# Fitting an antibody to a charged face of a cation transporter

How can one binding surface suit both charged helices and a partly greasy strand surface? This site, on a cation transporter from Gammaproteobacteria, presents arginines and acids beside exposed leucines. Covering a leucine sheds water favorably, whereas burying a charge usually requires a polar partner.

Target sequence, possibly a single domain: MNKEPSSPCACSGGNGQQTACASEQASTETTVFHVSNMDCRNEEALVRRTLEGMPGVERLLFDLPQRLLTISHREVSADALEQALNSVGMKAQAFRD

Starting antibody Fv: VH: QVQLVQSGAEVKKPGASVKLSCKASGYDFLWYYINWVRQAPGQGLEWIGRIIPLYGTTSYAQKFQGRATLTADESTSTAYMELSSLRSEDTAVYFCARESYIYDALVLAYWGQGTLVTVSS VL: DIQMTQSPSSLSASVGDRVTITCRASQSISSFLNWYQQKPGKAPKLLIYAASSLQSGVPSRFSGSGSGTDFTLTISSLQPEDFATYYCQQDYSDPFTFGQGTKVEIK

Here is the predicted structure of the unmutated complex.
């Protein structure tokens, strides 16, 4: 059904110990990067391989004409993602709003 | 299961516009491109453009730039393609298709049933 | 736009024949080339991705080769269900253009 772990504590356990279900889950964030040298599917493939291996990266969306990369992530910061992209030679800059 | 259900056949006169719909289900609509591809009778497949619903950003083949407009409506999970200044050579079956990755390859794995647009005087 | 040119436009072949279809890109597309099969009245069906990788469920008589600008789809022994039109499409960069198609007819 869903990937949201209603976690063993997420009130599907059917007990009064729903405190564990109410435990704080890290929020999913969405960050947009401009990646100025991401021109074609070669760079997209490099970026995908780099990021899909990082814990906390949930979804990737590429807009090559605009050189944009959107990342759905949690428990990993936009700065860490930017650093990972730069480390493989991509010139990435997060939009900060 | 991913499904794309397209609107019904249209008959138009030259100079008119047509707006076709493609209702998506079975996946997270915002995060996948919808491509539009047409096929004139007895002819090959012709890529028109694609849209990413998350941003509403579009890409078009040069031939259709300025005549085709792709939009998406998150609330109904529906993508639209509008083609203006219709001519008889625009008579075709119009398909929508959703992109998928297979490893690094980007393929059109899921197709709508197609919508016939007939442009005649 | 990257132009994709298929050859031949059509061919007639008998069951059991080896069929070869070529596709040329107007610029290098590395191996970002897919092949689709289409039968009348149906949507296209993926056969080959990444120039040479066989899609799940596709018979092994289909194979693809090439990189850069020149690509080939081969059917090693044509079967009755293989009479269809075949399209290459590049997924290297927007816009993701198709070849004009190759119709394979029974003869």
């Amino acid at each position: 059904m869903n990937k949201e772990p209603s976690s063993p504590c997420a009130c599907s356990g059917g007990n009064g110990q729903q405190t564990a279900c109410a435990s704080e889950q890290a929020s999913t964030e969405t960050t947009v990067f401009h990646v100025s040298n991401m021109d074609c599917r070669n760079e997209e493939a490099l970026v995908r391989r780099t990021l899909e291996g990082m814990p906390g990266v949930e979804r990737l969306l590429f807009d090559l004409p605009q050189r944009l990369l959107t990342i759905s992530h949690r428990e990993v910061s936009a700065d860490a993602l930017e650093q990972a992209l730069n480390s493989v030679g991509m010139k990435a800059q997060a939009f900060r709003d | 299961q991913v499904q794309l259900v397209q609107s019904g056949a249209e008959v138009k006169k030259p100079g008119a516009s047509v707006k076709l719909s493609c209702k998506a289900s079975g996946y997270d609509f915002l995060w996948y491109y919808i491509n539009w591809v047409r096929q004139a009778p007895g002819q090959g497949l012709e890529w028109i453009g694609r849209i990413i619903p998350l941003y509403g950003t579009t890409s078009y083949a040069q031939k259709f730039q300025g005549r085709a407009t792709l939009t998406a409506d998150e609330s109904t999970s529906t993508a639209y393609m509008e083609l203006s200044s219709l001519r008889s050579e625009d008579t075709a079956v119009y398909f929508c298709a959703r992109e998928s990755y297979i490893y690094d390859a980007l393929v059109l794995a899921y197709w709508g049933q197609g919508t016939l647009v007939t442009v005649s005087s | 736009d990257i132009q994709m040119t298929q050859s031949p436009s059509s061919l007639s072949a008998s069951v059991g024949d080896r069929v070869t279809i070529t596709c040329r890109a107007s610029q290098s597309i590395s191996s970002f080339l897919n092949w689709y099969q289409q039968k009348p009245g149906k949507a296209p069906k993926l056969l080959i991705y990444a120039a040479s990788s066989l899609q799940s469920g596709v018979p092994s008589r289909f194979s693809g080769s090439g990189s850069g600008t020149d690509f080939t789809l081969t059917i090693s022994s044509l079967q009755p269900e293989d009479f269809a039109t075949y399209y290459c499409q590049q997924d290297y960069s927007d816009p993701f253009t198709f070849g004009q198609g190759t119709k394979v007819e029974i003869k």

Residues are numbered sequentially along each chain, not by an antibody scheme. All structures and outcomes are computed, with each change judged from a predicted interface rather than measured. Every variant is compared with the template, the best design so far.

## Heavy-chain Y55->R/L106->F, light-chain F32->L/D94->N

What do these substitutions do to affinity for the target?

Prediction: They reduce it greatly. In the template, heavy-chain Y55 and L106 touch target L61/T70 and R41 respectively, while light-chain F32 and D94 touch target R41/N42 and P65. The variant has no reliable pose, so no single culprit emerges.

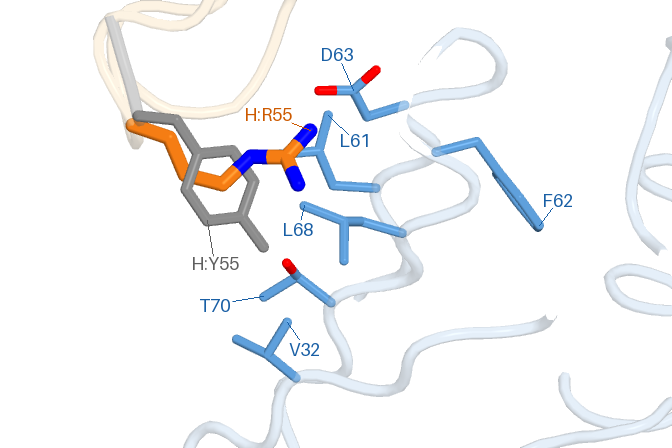
Heavy-chain Y55->R on the template's pose near target L61 and T70, with the old side chain gray, the new orange and target residues blue. Throughout, dashed lines are the polar contacts of just the one model drawn; some don't hold up in repeat predictions, and the text doesn't count them.

## Heavy-chain D28->Y/Y101->R, light-chain S30->K/F32->A

Which binds more strongly, this variant or the template?

Prediction: The template, by far. Heavy-chain D28 can no longer form its salt bridge with target R59, and Y101->R puts a positive charge where the template touches target R48. Both could hurt, but the model cannot place this variant with confidence.

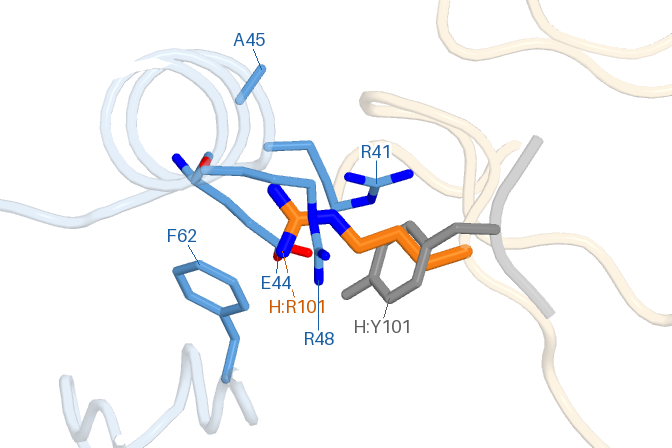
Heavy-chain Y101->R on the template's pose near target E44 and R48.

## Heavy-chain Y55->D

Does this variant retain less affinity than the template?

Prediction: Yes, far less. The CDR-H2 tyrosine covers target L61 and T70 and hydrogen-bonds to T70. No dependable pose remains, plausibly because a short, charged aspartate suits this partly hydrophobic patch poorly.

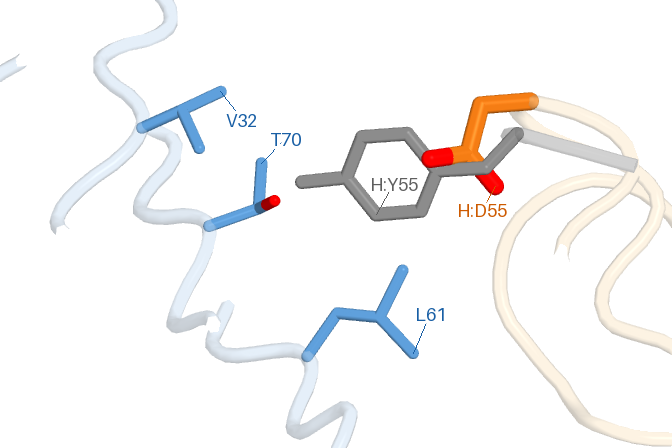
Heavy-chain Y55->D on the template's pose near target V32, L61 and T70.

## Light-chain F32->V

How does this substitution affect affinity?

Prediction: It lowers it. Valine in CDR-L1 still touches target R41 but no longer N42. Target R41 also loses its salt bridge with light-chain D91 and its hydrogen bond with heavy-chain D104, and lies near the like-charged heavy-chain R50. The ring may help hold R41 among its partners.

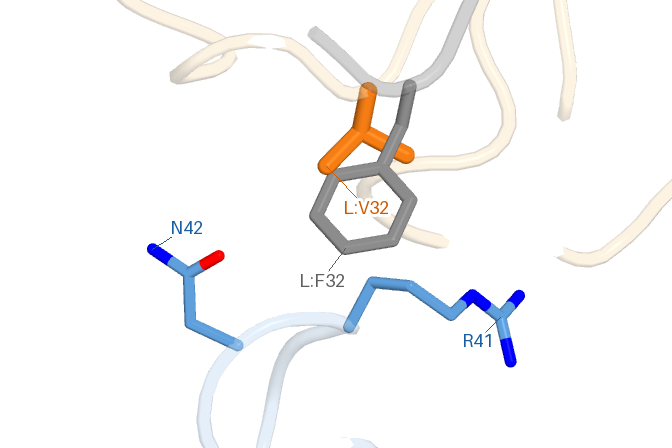
Light-chain F32->V beside target R41 and N42.

## Heavy-chain L30->A, light-chain Q55->H

How does this variant rank against the template in binding strength?

Prediction: They look equivalent. Neither position touches the target steadily, before or after. Heavy-chain T57 gains a hydrogen bond to target Q66 without evident benefit, and the template stays.

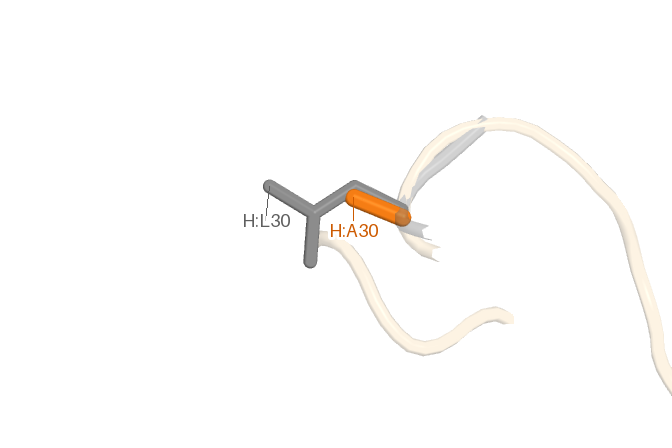
Heavy-chain L30->A, with no target residue close enough to draw.

## Light-chain F32->Q/S93->D

Does this pair leave the antibody with less affinity?

Prediction: Yes, much less. Glutamine gives up the ring's contacts with target R41 and N42, while position 93 only grazes R41 either way. Heavy-chain Y101 also loses target E44. The missing ring is a likely cause, though the pair is not separated.

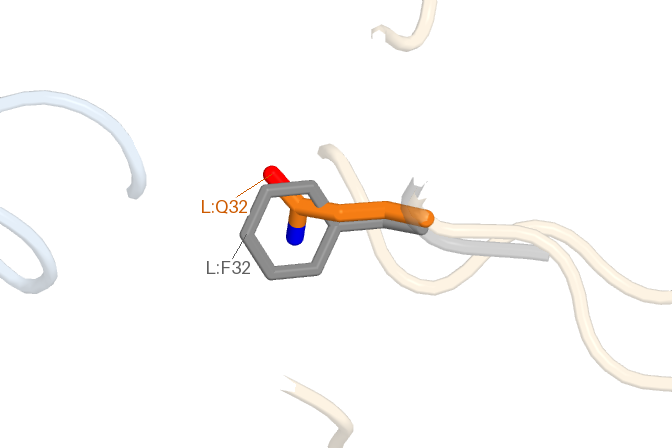
Light-chain F32->Q, with the template laid onto the variant's pose and no target residue close enough to draw.

## Heavy-chain Y101->D/A105->N/L106->Y, light-chain F32->W

What happens to affinity with these substitutions?

Prediction: It falls. Light-chain W32 covers target R41 and A45 and hydrogen-bonds to N42, and heavy-chain Y106 bonds to target E44. However, heavy-chain D101 abandons target E44 and R48, and heavy-chain D104 loses its salt bridge with target R49. The losses appear to outweigh the gains.

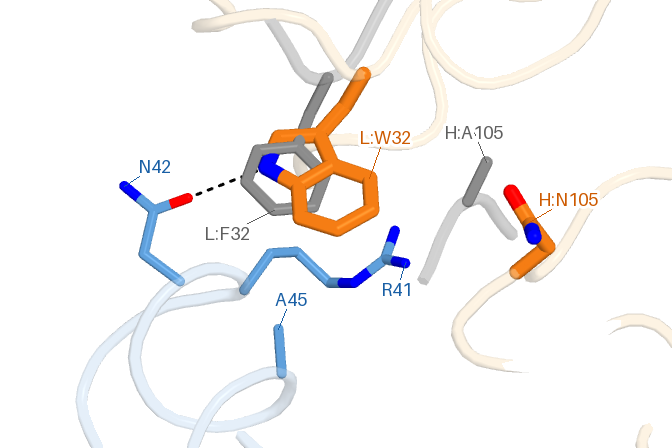
Light-chain F32->W and heavy-chain A105->N near target R41, N42 and A45.

## Heavy-chain Y101->F

Which is the stronger binder, variant or template?

Prediction: The template. Removing this CDR-H3 hydroxyl eliminates hydrogen bonds to target E44 and R48, leaving the ring against R48 alone. A bulky ring with no polar tip may sit poorly between these charges.

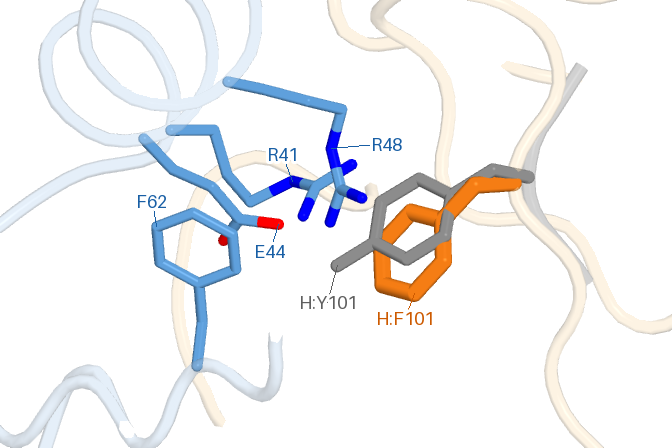
Heavy-chain Y101->F near target R41, E44 and R48.

## Heavy-chain Y55->L, light-chain F32->Y

Does this variant hold less affinity than the template?

Prediction: No, it holds more, and becomes the template. Light-chain Y32 keeps a ring against target R41 and adds a hydrogen bond to its backbone. Heavy-chain L55 only brushes the strands, while heavy-chain W31 and L54 gain target T30 and T70 respectively. Heavy-chain Y101 loses its hydrogen bonds. The new backbone bond may help, but neither substitution is tested alone.

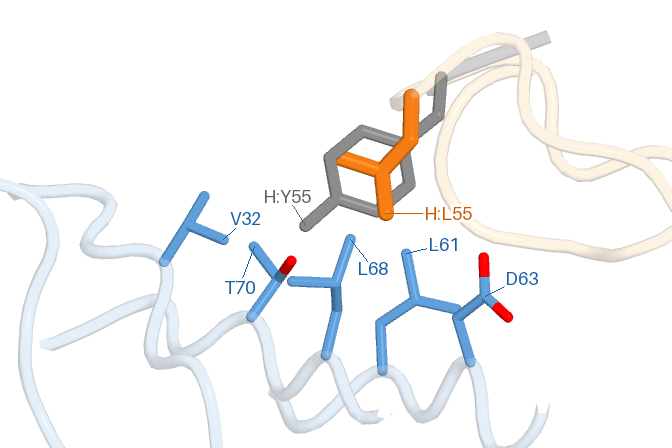
Heavy-chain Y55->L near target L61, D63, L68 and T70.

## Heavy-chain Y33->Q/T57->A/Y101->R, light-chain Y92->G

What do these changes do to affinity?

Prediction: They cut it sharply. Heavy-chain position 33 loses target L61 and its bond to the F62 backbone, and position 57 loses its bond to target D63. Light-chain position 92 releases target C40. Heavy-chain R101 also meets the like charge of target R48, so several causes are plausible.

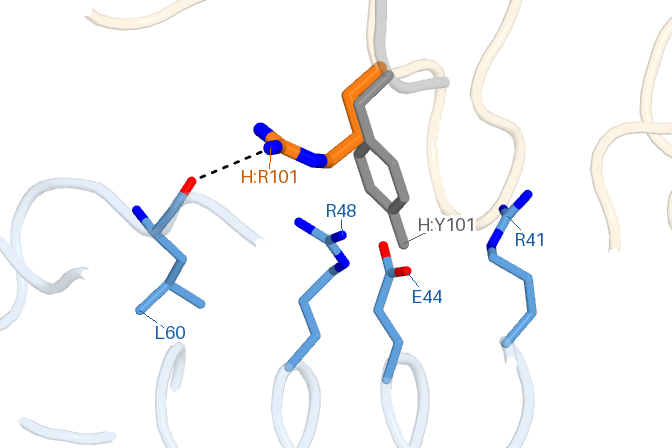
Heavy-chain Y101->R near target R41, E44 and R48.

## Heavy-chain I52->V/A105->F

Ranked against the template, does this variant bind more strongly or less?

Prediction: Far less strongly. Valine still touches target L61, and position 105 still only skims target R41. Heavy-chain W31 loses target T30, but heavy-chain Y101 and D104 gain contacts. These changes do not explain so large a drop.

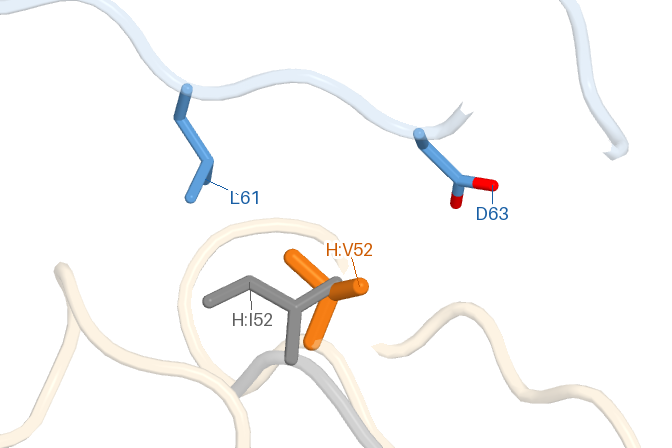
Heavy-chain I52->V beside target L61 and D63.

## Heavy-chain L30->A/Y103->G, light-chain I29->V/S30->Y

Does this variant keep less affinity than the template?

Prediction: No, it has more, and all four substitutions carry forward. Heavy-chain G103 and light-chain Y30 merely graze target R48 and N42 respectively, and the other two make no steady contact. Heavy-chain L55 now rests on target L61, and heavy-chain Y101 regains target E44. The benefit may come indirectly through loop shape.

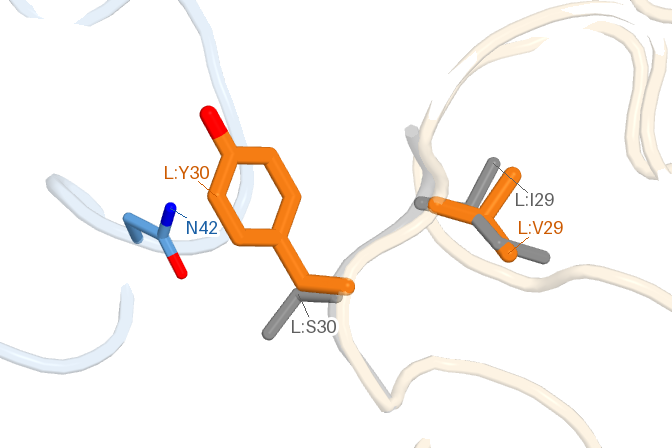
Light-chain S30->Y and I29->V near target N42.

## Light-chain Y32->N

What is the effect on affinity?

Prediction: It drops. Asparagine keeps a hydrogen bond to target N42 but neither covers R41 nor bonds to its backbone. New contacts from light-chain Y30 and Y92 do not compensate. As with valine, the result suggests that R41 favors a ring here.

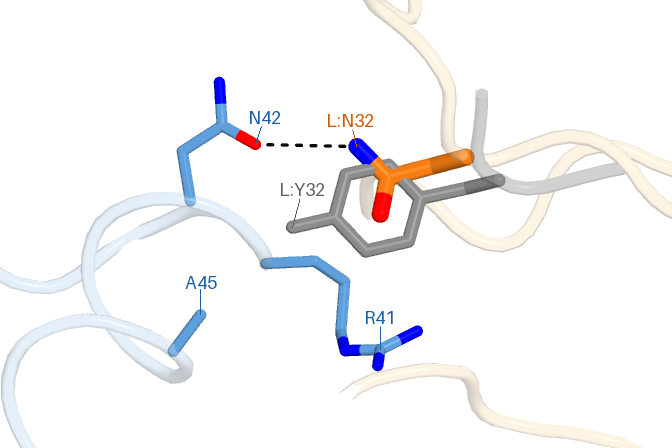
Light-chain Y32->N near target R41, N42 and A45.

## Heavy-chain Y32->S/L55->Y

Which holds the target more tightly, variant or template?

Prediction: The template, by a wide margin. The pose shifts, and both the restored Y55 and heavy-chain Y33 lose touch with target L61. Heavy-chain Y32 has no steady target contact but may support its loop, so the loss cannot be assigned to position 55 alone.

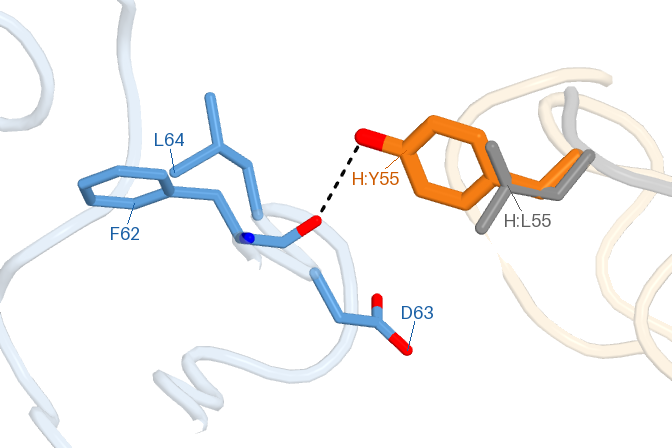
Heavy-chain L55->Y near target D63 and L64, with the template laid onto the variant's pose.

## Heavy-chain D28->N/L54->Q/D104->L, light-chain D91->N

Is less affinity retained after these substitutions?

Prediction: Yes, far less. In the template, heavy-chain D28 pairs with target R59, heavy-chain D104 with target R48 and R49, and light-chain D91 with target R41. All three charges disappear, and the leucine against target L61 turns polar. Lost charge pairing is a reasonable explanation, though no trustworthy pose confirms it.

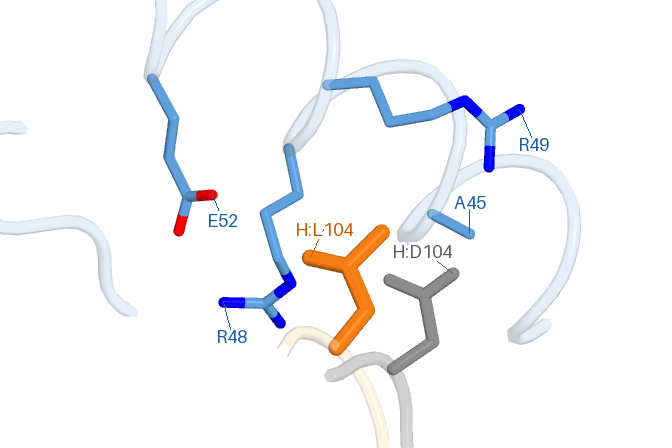
Heavy-chain D104->L on the template's pose near target A45, R48 and R49.

## Heavy-chain Y101->V

What does this substitution do to affinity?

Prediction: It raises it, giving a new template. Valine gives up tyrosine's hydrogen bonds to target E44 and R48 and only brushes R48, so the contacts do not explain the gain. Given the phenylalanine result on an earlier template, perhaps a ring here needs its hydroxyl, while a compact hydrophobic residue avoids crowding the charges.

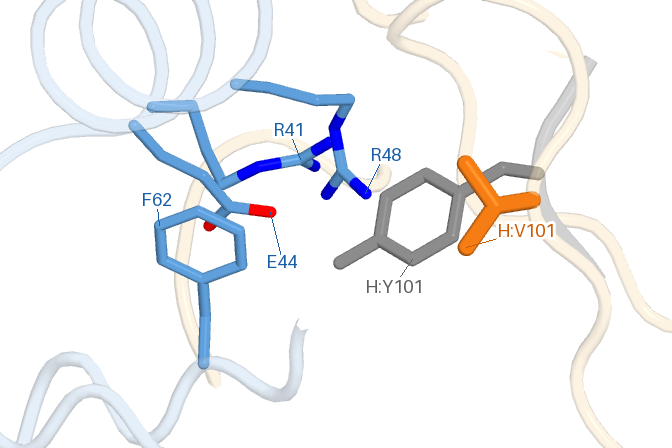
Heavy-chain Y101->V near target R41, E44 and R48.

## Heavy-chain G103->E

Which ranks higher in binding strength, variant or template?

Prediction: Neither; they look alike, and glycine stays. Glutamate makes only glancing contact with target R48 and R49, although heavy-chain D104 gains a salt bridge with R48. An acid at this edge may remain too solvated to contribute much.

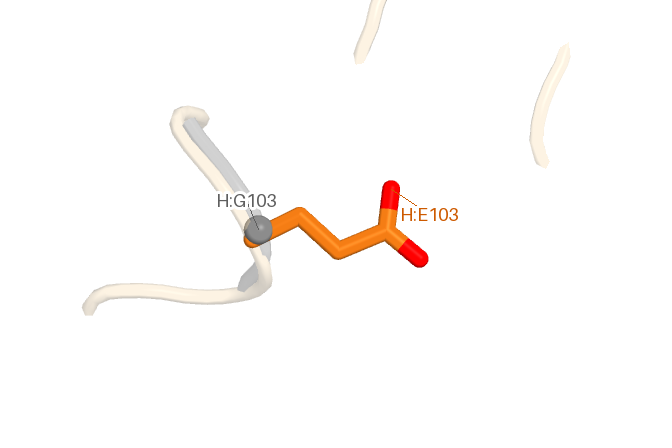
Heavy-chain G103->E, with no target residue close enough to draw.

## Heavy-chain D28->F/Y33->R/A105->I, light-chain Y30->H

Does this variant retain less affinity than the template?

Prediction: Yes, much less. It removes the acid paired with target R59 and the tyrosine that covers target L61 and bonds to the F62 backbone. The other two positions touch the target only lightly in the template. With the pose uncertain, individual effects remain unresolved.

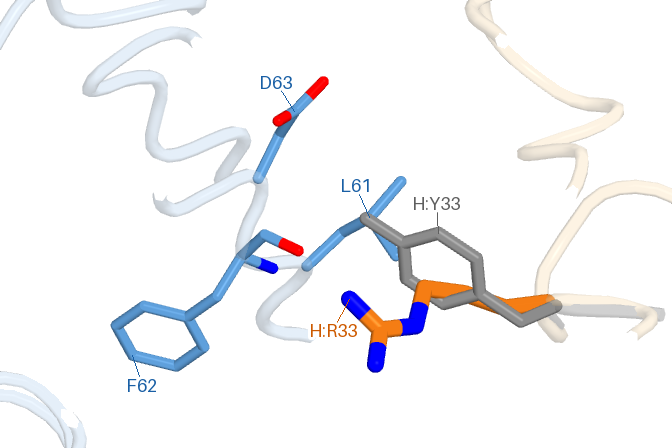
Heavy-chain Y33->R on the template's pose near target L61, F62 and D63.

## What this target wants

The best design carries heavy-chain L30->A/Y55->L/Y101->V/Y103->G and light-chain I29->V/S30->Y/F32->Y. It is predicted to bind far better than the start, with a confidently modelled interface.

Final sequence: VH: QVQLVQSGAEVKKPGASVKLSCKASGYDFAWYYINWVRQAPGQGLEWIGRIIPLLGTTSYAQKFQGRATLTADESTSTAYMELSSLRSEDTAVYFCARESVIGDALVLAYWGQGTLVTVSS VL: DIQMTQSPSSLSASVGDRVTITCRASQSVYSYLNWYQQKPGKAPKLLIYAASSLQSGVPSRFSGSGSGTDFTLTISSLQPEDFATYYCQQDYSDPFTFGQGTKVEIK

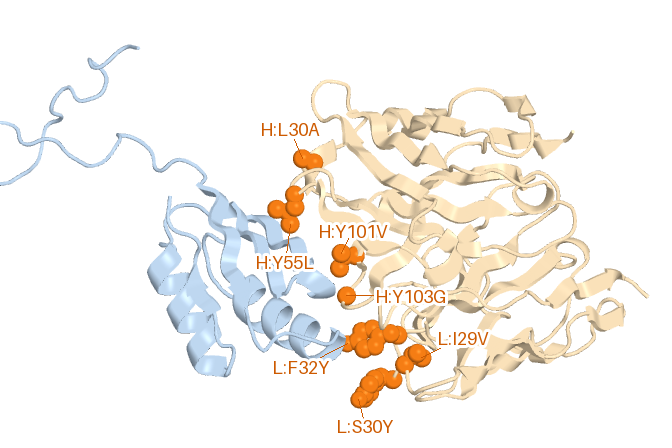
The final complex, with the target pale blue, the antibody pale orange and side chains that differ from the start as orange spheres.

On the helical side, the predictions favor enclosing target R41. Light-chain Y32 supplies a ring and hydrogen bonds, light-chain D91 the countercharge, and heavy-chain D104 a backbone hydrogen bond, while heavy-chain L106 and light-chain Y92 pack alongside. Nearby, heavy-chain position 101 does better with valine than tyrosine.

On the strands, they favor aromatic and aliphatic cover for target L61 from heavy-chain W31, Y33, I52 and L54. Around that patch, heavy-chain D28 pairs with target R59, heavy-chain Y33 bonds to the target F62 backbone, and heavy-chain T57 bonds to target D63. Support for these roles comes from modelled contacts and combined substitutions.

The predictions most directly disfavor aspartate at heavy-chain 55, phenylalanine at heavy-chain 101, and valine or asparagine at light-chain 32. Less directly, they argue against removing the acids that face target arginines or placing an arginine beside target R48.